The target, an FHA domain-containing protein: MSLHKYVFTVISGPDIGRIFELEVGRTLLGRLEEQPDDPEDVRRWTFLDKTVSRVHAELVLKDPGVPVLNHLSKTNDTFVNKRRITSENLQDGQVFQMGQTAVLMEVVQRVSRKN

The starting design, an 87-residue minibinder: QYFKEFFDERFKIARAEELVVAILDDEDLVDEILEELRSALEKFPEYRIKRVDDFIVVWIPPEDVDEVFRIIKRVMKEYFEEEEEAQ

Predicted starting complex, target first:
């Protein structure tokens, strides 16, 4: 069984150049920072871009699995490769857009450690 | 976080500390411009360049970002000036 690492690079908007590594579980994407009532297993990526919703989208990663991008905002859309989406399994090299923020996903393949 | 832009009617260039990104209005032109940029950036020992949709993304060490930003701006401006003159 191989493990993959999923690296996200912001390529447009005020957060340009930020890099995130996705962990297993649920990660909320938006302008809101960590909240006192957040579940312990929920993470947040917080963006400066005011055109991103407070709670805009989420990434869900299961083990095994691939990242799933789910749209959450009631007022702004989420796009993958310029297509409006509700839910999308992300593949290597795909870009998603929230407001003026575009984020590139790249898959980094790991070799199993049992060797 | 460092954010800087150059904006033109036909393209935009943005940069961060280790990244320069060109964004074009016309996806049909991206591959041609990408090849010109590959040629213009050959002298840099460490860089990665990639097309994603209408984005051209350049990863480059921080010490080279200013020069790469200027080179990309020049290449893009010259490309579109030649296109206008051919009409």
């Amino acid at each position: 069984m191989s493990l993959h690492k999923y690296v996200f690079t912001v390529i447009s908007g005020p957060d340009i150049g930020r890099i995130f590594e996705l962990e297993v579980g649920r990660t909320l994407l938006g302008r809101l920072e960590e909240q006192p009532d957040d579940p312990e297993d929920v993470r947040r990526w917080t963006f400066l871009d005011k055109t991103v919703s407070r709670v805009h989208a989420e990434l869900v990663l299961k083990d095994p699995g691939v990242p799933v991008l789910n749209h959450l905002s009631k007022t702004n859309d989420t796009f993958v490769n310029k297509r409006r989406i509700t839910s999308e399994n992300l593949q290597d090299g795909q870009v998603f857009q929230m407001g003026q923020t575009a984020v590139l996903m790249e898959v980094v393949q790991r070799v199993s450690r049992k060797n | 976080q460092y954010f800087k832009e150059f904006f033109d009617e036909r393209f935009k260039i943005a940069r961060a500390e280790e990244l320069v990104v060109a964004i074009l209005d016309d996806e049909d032109l991206v591959d041609e411009i990408l090849e010109e940029l590959r040629s213009a950036l050959e002298k840099f020992p460490e860089y990665r360049i990639k097309r994603v949709d209408d984005f051209i993304v350049v990863w480059i060490p921080p010490e080279d970002v200013d020069e790469v930003f200027r080179i990309i701006k020049r290449v893009m401006k010259e490309y579109f000036e030649e296109e206008e003159e051919a009409q």

The site is a stretch of target strands bearing the nonpolar Ile11, Val95, Ala102 and Leu104 and the acidic Glu106, with loops contributing Ile16, Asn81, Lys82 and Asp92. The starting binder meets it mainly through strand residues, including Val21, Arg48, Lys50, Val52, Phe55, Val57 and Trp59, and through the loop residues Phe3, Ala16, Asp53 and Asp54. All structures and binding effects described here are computed, and none has been measured. Each candidate is made from the running best, initially the starting design, and compared with it.

The first candidate has arginine in place of the binder's Lys50, a strand residue that forms a salt bridge with target Glu106. The edit is computed to be favorable, and this candidate becomes the running best. Arg50 keeps the bridge and also pairs with target Asp92, probably because its broad guanidinium group can span the carboxylates. Elsewhere, binder Val52 gains contact with target Gly93, and binder Trp59 with target Glu106.

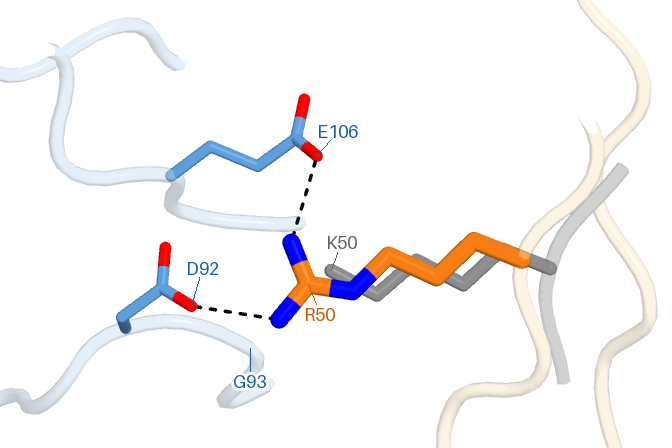
Arginine (orange) in place of binder Lys50 (gray), with target Asp92, Gly93 and Glu106 in blue. The close-ups each come from a single predicted structure, whose polar contacts are dashed; only those that persist from model to model count as bonds in the text.

On the same binder strand, the next candidate puts lysine in place of Arg48, which also pairs with target Glu106. This is computed to be strongly unfavorable. Lys48 retains the salt bridge, although binder Val52 loses touch with target Gly93. The contacts hardly explain so large an effect, but they suggest that positive charge alone is insufficient here.

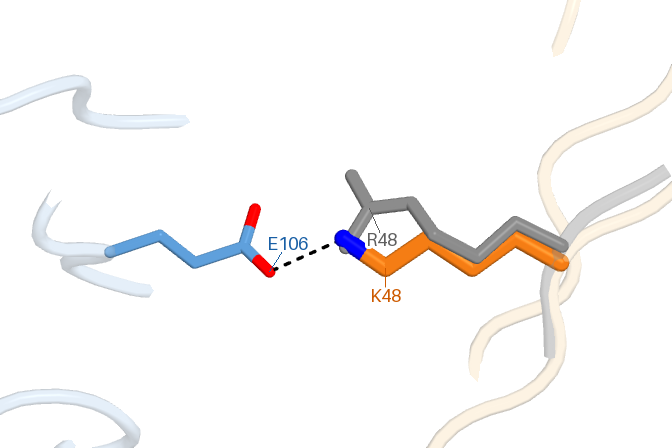
Lysine in place of binder Arg48, shown with target Glu106.

Binder Ala16 lies in a loop and rests against target Ile16. Lysine in its place is computed to be highly unfavorable. Lys16 still touches Ile16, while binder Leu19 gains contact with target Thr9 and binder Val52 leaves target Gly93. These shifts suggest that accommodating a long side chain disturbs how the binder sits.

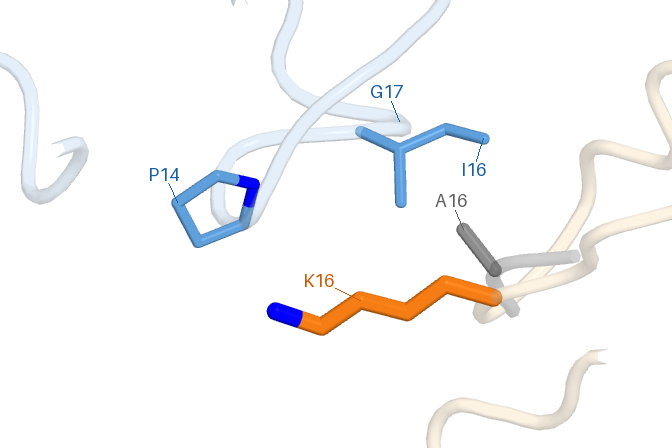
Lysine in place of binder Ala16, with target Pro14, Ile16 and Gly17.

Another candidate carries leucine in place of Phe55, a binder strand residue lying against target Ile11 and Ala102. The computed effect is markedly unfavorable. Leu55 reaches Ile11 but no longer Ala102; binder Leu19 again meets target Thr9, and binder Val52 parts from target Gly93. The smaller, branched side chain probably cannot cover this nonpolar patch as the flat ring does.

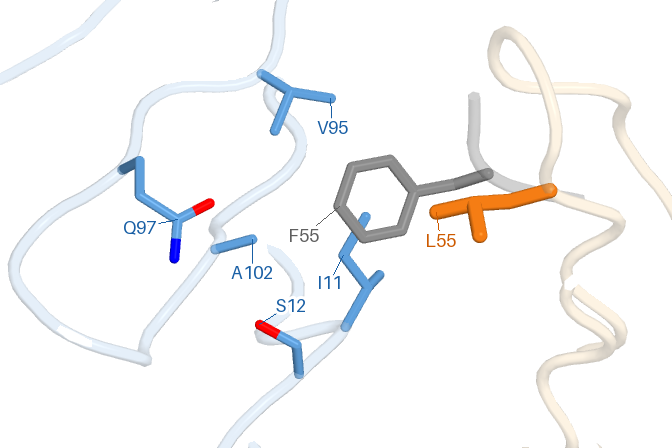
Leucine in place of binder Phe55, with target Ile11, Ser12, Val95, Gln97 and Ala102.

Tyrosine in place of Phe3 adds a hydroxyl to a binder loop residue that touches target Ile16 in the running best. The edit is computed to be essentially neutral and is not carried forward. Tyr3 makes the same contact, so the ring appears to serve equally well with or without the polar group.

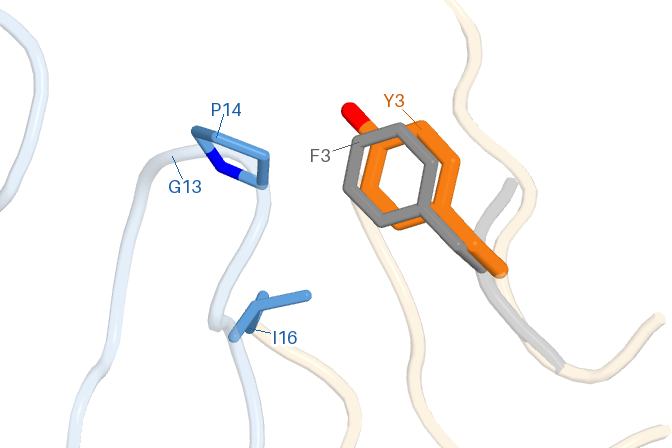
Tyrosine in place of binder Phe3, with target Gly13, Pro14 and Ile16.

Serine is then tried in place of binder Arg50, the partner of target Asp92 and Glu106. This candidate is computed to be strongly unfavorable. Ser50 makes no lasting contact with the target, and binder Val52 loses target Gly93. A short, uncharged side chain presumably can neither reach the acidic pair nor offset its charge.

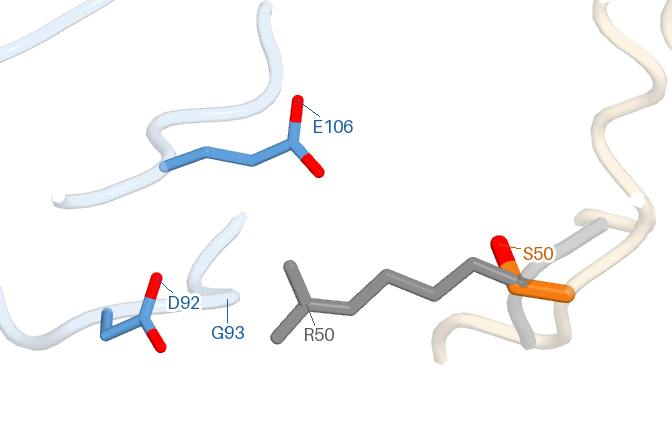
Serine in place of binder Arg50, with target Asp92, Gly93 and Glu106.

Val21, on a binder strand, nestles against target Ile11 and Ile16. Leucine in its place, larger by one carbon, is computed to be very unfavorable. The complex cannot be modelled with confidence, so no contacts can be assigned to Leu21. One possibility is that the space fits a compact, beta-branched side chain too closely to admit a longer one.

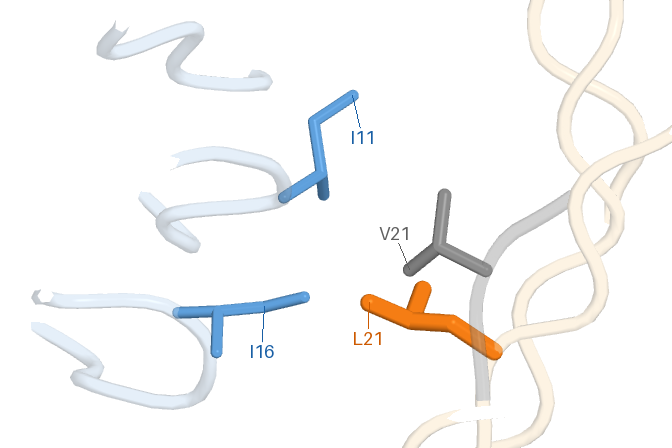
Leucine in place of binder Val21, with target Ile11 and Ile16.

The next candidate has asparagine in place of Asp54, a binder loop residue in a salt bridge with target Lys82. Predicted binding is about the same, and the running best keeps aspartate. Asn54 only grazes Lys82, which suggests that the ion pair contributes little, as is common where water competes for charged groups.

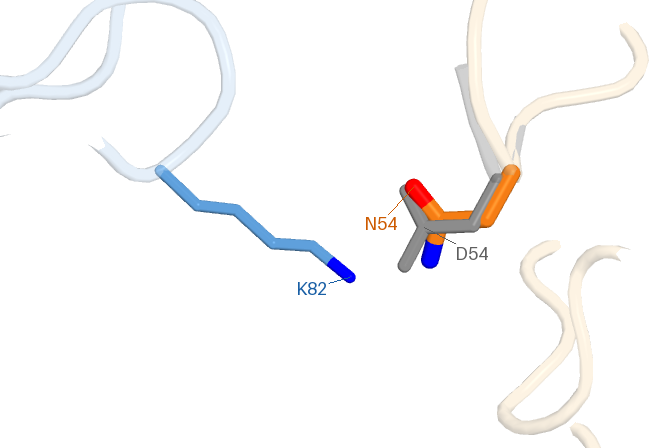
Asparagine in place of binder Asp54, shown with target Lys82.

Glutamate in place of binder Ala16 brings an acid to the loop position that touches target Ile16. The result is computed to be highly unfavorable. Glu16 lies against target Gly17 and no longer against Ile16. Since lysine is also costly here, size is a likelier cause than the sign of the charge.

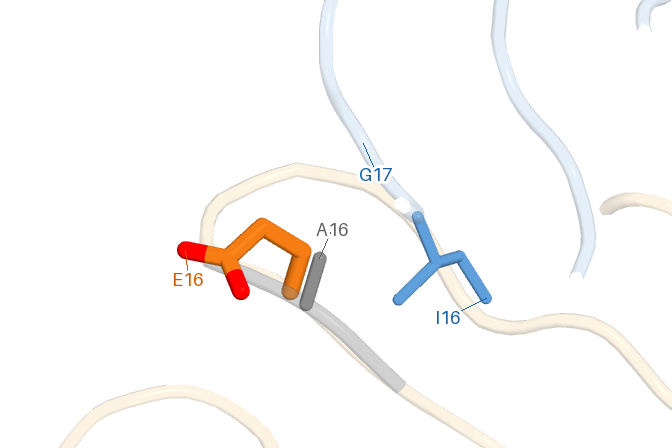
Glutamate in place of binder Ala16, with target Ile16 and Gly17.

In the running best, the binder loop residue Asp53 only brushes target Asn81 and Val95. Glutamine in its place is computed to be roughly neutral and is not retained. Gln53 rests on Asn81 and hydrogen-bonds to it, while binder Val52 loses target Gly93. The new bond may simply replace one to water, leaving no net gain.

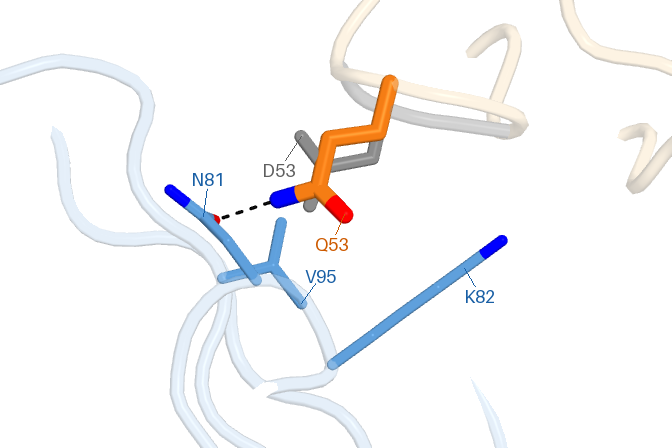
Glutamine in place of binder Asp53, with target Asn81, Lys82 and Val95.

Glutamate in place of binder Arg48 reverses the charge of a residue paired with target Glu106. The edit is computed to be strongly unfavorable. Glu48 has no persistent target contact, and binder Arg50, Val52 and Trp59 lose their respective contacts with target Asp92, Gly93 and Glu106. Repulsion between the carboxylates probably loosens this whole part of the interface.

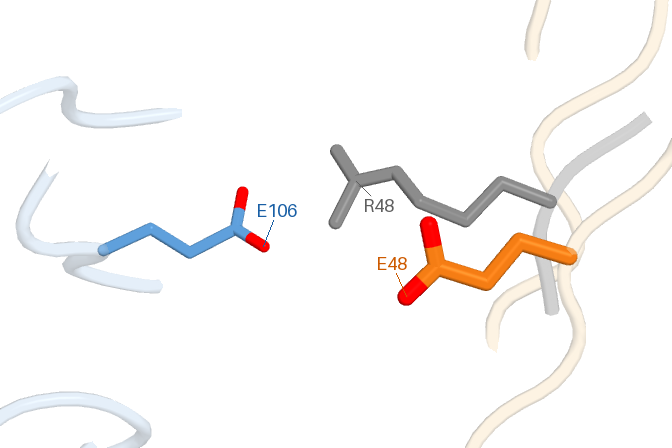
Glutamate in place of binder Arg48, shown with target Glu106.

A further candidate offers target Glu106 an aromatic neighbor, with tyrosine in place of its salt-bridge partner, binder Arg48. This is computed to be unfavorable by a wide margin. Tyr48 makes only glancing contact with Glu106, and binder Val52 separates from target Gly93. Taken with lysine and glutamate, the result suggests that the position needs both the charge and the hydrogen-bonding geometry of arginine.

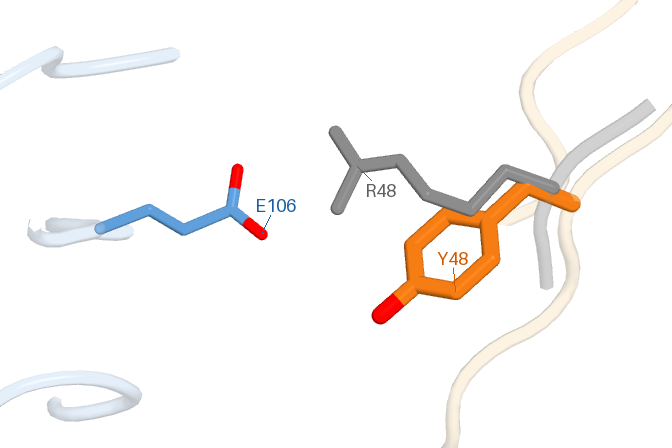
Tyrosine in place of binder Arg48, shown with target Glu106.

Histidine in place of binder Arg50 sets an imidazole ring where arginine bridges target Asp92 and Glu106. Its computed effect is markedly unfavorable. His50 leans on target Leu104 and pairs with neither acid, while binder Val52 loses target Gly93 and Leu104. Shorter than arginine and mostly uncharged at neutral pH, histidine probably shares serine's limitations.

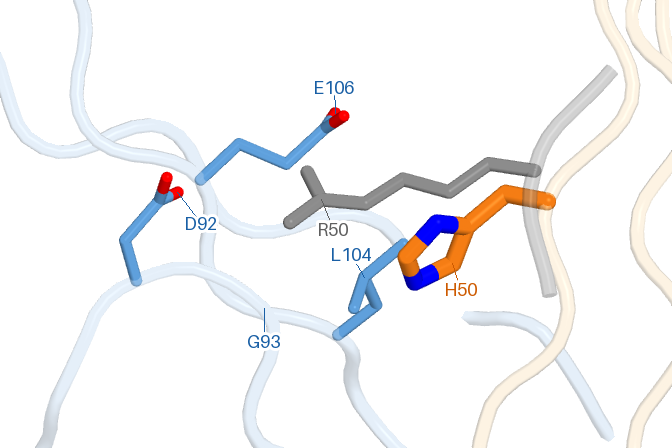
Histidine in place of binder Arg50, with target Asp92, Gly93, Leu104 and Glu106.

The binder strand residue Trp59 lies across target Leu104 and Glu106. Histidine in its place is computed to be very unfavorable. His59 touches target Thr9 and hydrogen-bonds to Glu106 but gives up Leu104. Binder Leu19 and Arg50 gain packing against target Thr9 and Glu106, respectively, whereas binder Val21 loses target Ile16 and binder Val52 loses target Leu104. The new contacts apparently cannot replace the broad nonpolar surface of the indole.

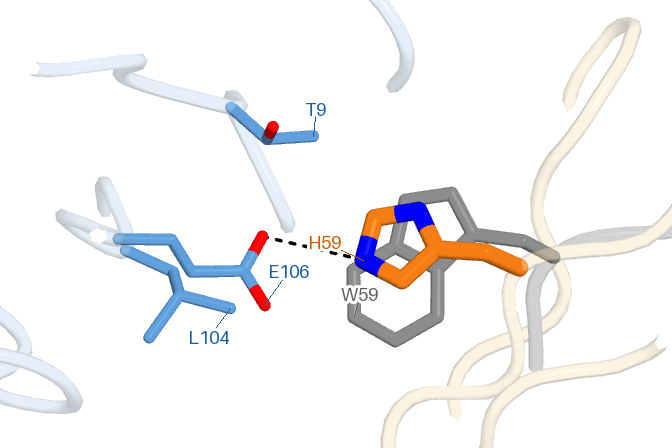
Histidine in place of binder Trp59, with target Thr9, Leu104 and Glu106.

Valine in place of binder Ala16 enlarges the residue touching target Ile16 while keeping it nonpolar. The candidate is computed to be strongly unfavorable. Like glutamate, Val16 trades Ile16 for target Gly17. With basic, acidic and nonpolar replacements all penalized, the simplest reading is that this loop has little room beyond a methyl group.

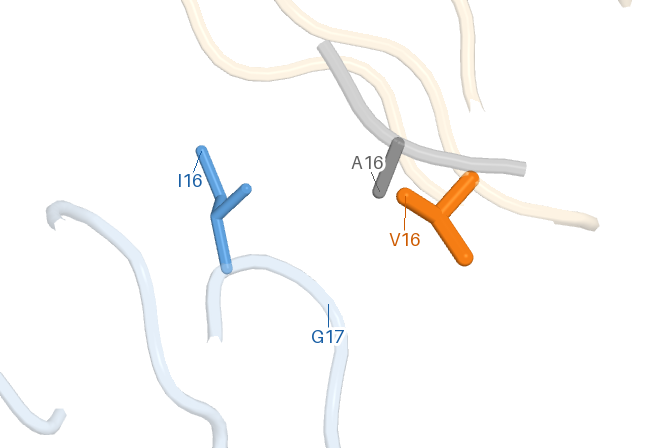
Valine in place of binder Ala16, with target Ile16 and Gly17.

Next, glutamate is put in place of binder Val21, which contacts target Ile11 and Ile16. The change is computed to be highly unfavorable. As with leucine, no reliable binding arrangement emerges, so the new contacts are unknown. Both side chains may be too long for the space, and glutamate would add the cost of burying a charge between isoleucines.

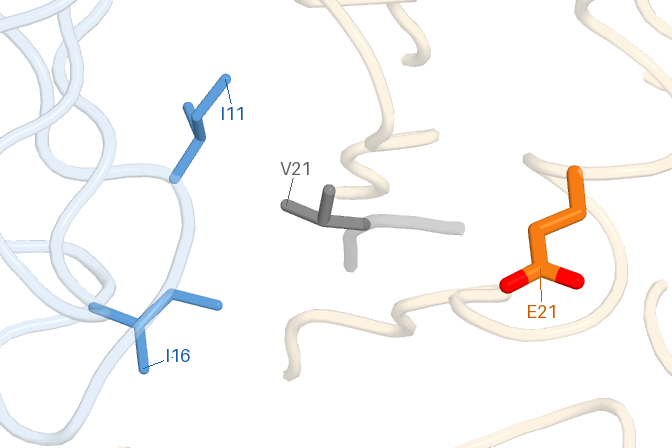
Glutamate in place of binder Val21, laid onto the pose of the earlier design, with target Ile11 and Ile16.

Alanine in place of Val52 shortens a binder strand residue that touches target Gly93, Val95 and Leu104. This edit is computed to be favorable and is carried into the running best. Ala52 retains only Leu104, but binder Arg50 now also presses against target Glu106, and binder Asp53 against target Asn81. The smaller side chain may let its neighbors settle closer. The result also suggests that losing the Gly93 contact does not itself explain the earlier penalties.

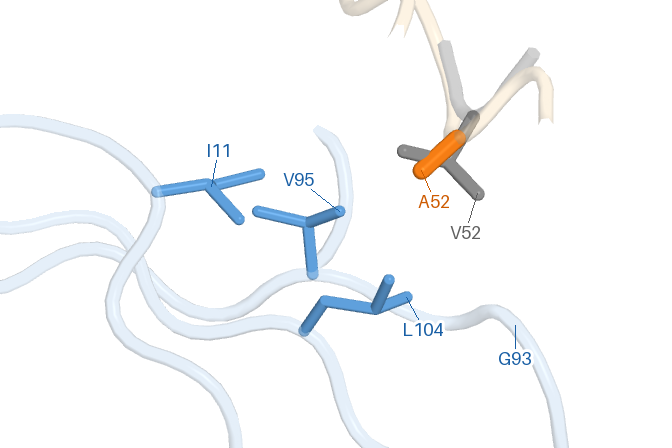
Alanine in place of binder Val52, with target Ile11, Gly93, Val95 and Leu104.

The best design overall has arginine in place of Lys50 and alanine in place of Val52. Together the edits are computed to be strongly favorable relative to the start, and the interface is predicted with confidence.

The final design: QYFKEFFDERFKIARAEELVVAILDDEDLVDEILEELRSALEKFPEYRIRRADDFIVVWIPPEDVDEVFRIIKRVMKEYFEEEEEAQ

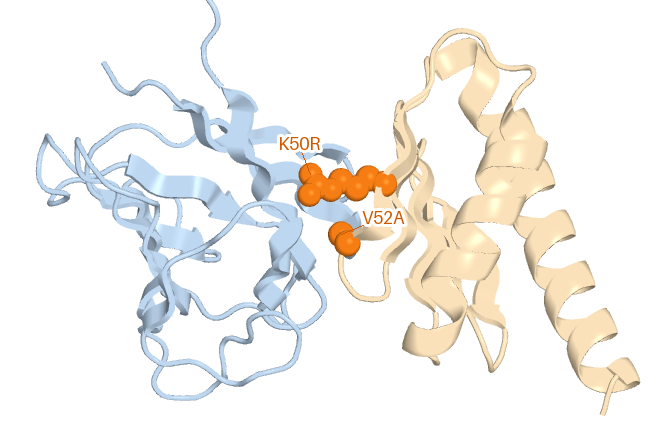
The final complex, with the target in pale blue, the binder in pale orange, and binder Arg50 and Ala52 as orange spheres.

The predictions favor a binder that closely covers this target's nonpolar surface and meets its acidic edge with arginine. Binder Val21, Phe55 and Val57 gather on target Ile11, although Val57 is untested. Position 21 appears to need a compact nonpolar side chain, and positions 55 and 59 large aromatic rings that reach target Ala102 and Leu104, respectively. Binder Arg48 pairs with target Glu106, and binder Arg50 with target Asp92 and Glu106; even lysine is predicted to bind less well at either position. Alanine is favored at binder positions 16 and 52.

The binder edits to avoid, on these predictions, are added bulk at 16, longer or charged side chains at 21, smaller ones at 55 and 59, and replacement of the arginines at 48 and 50. Binder loop positions 3, 53 and 54 tolerate the modest edits tried but gain no predicted affinity from them.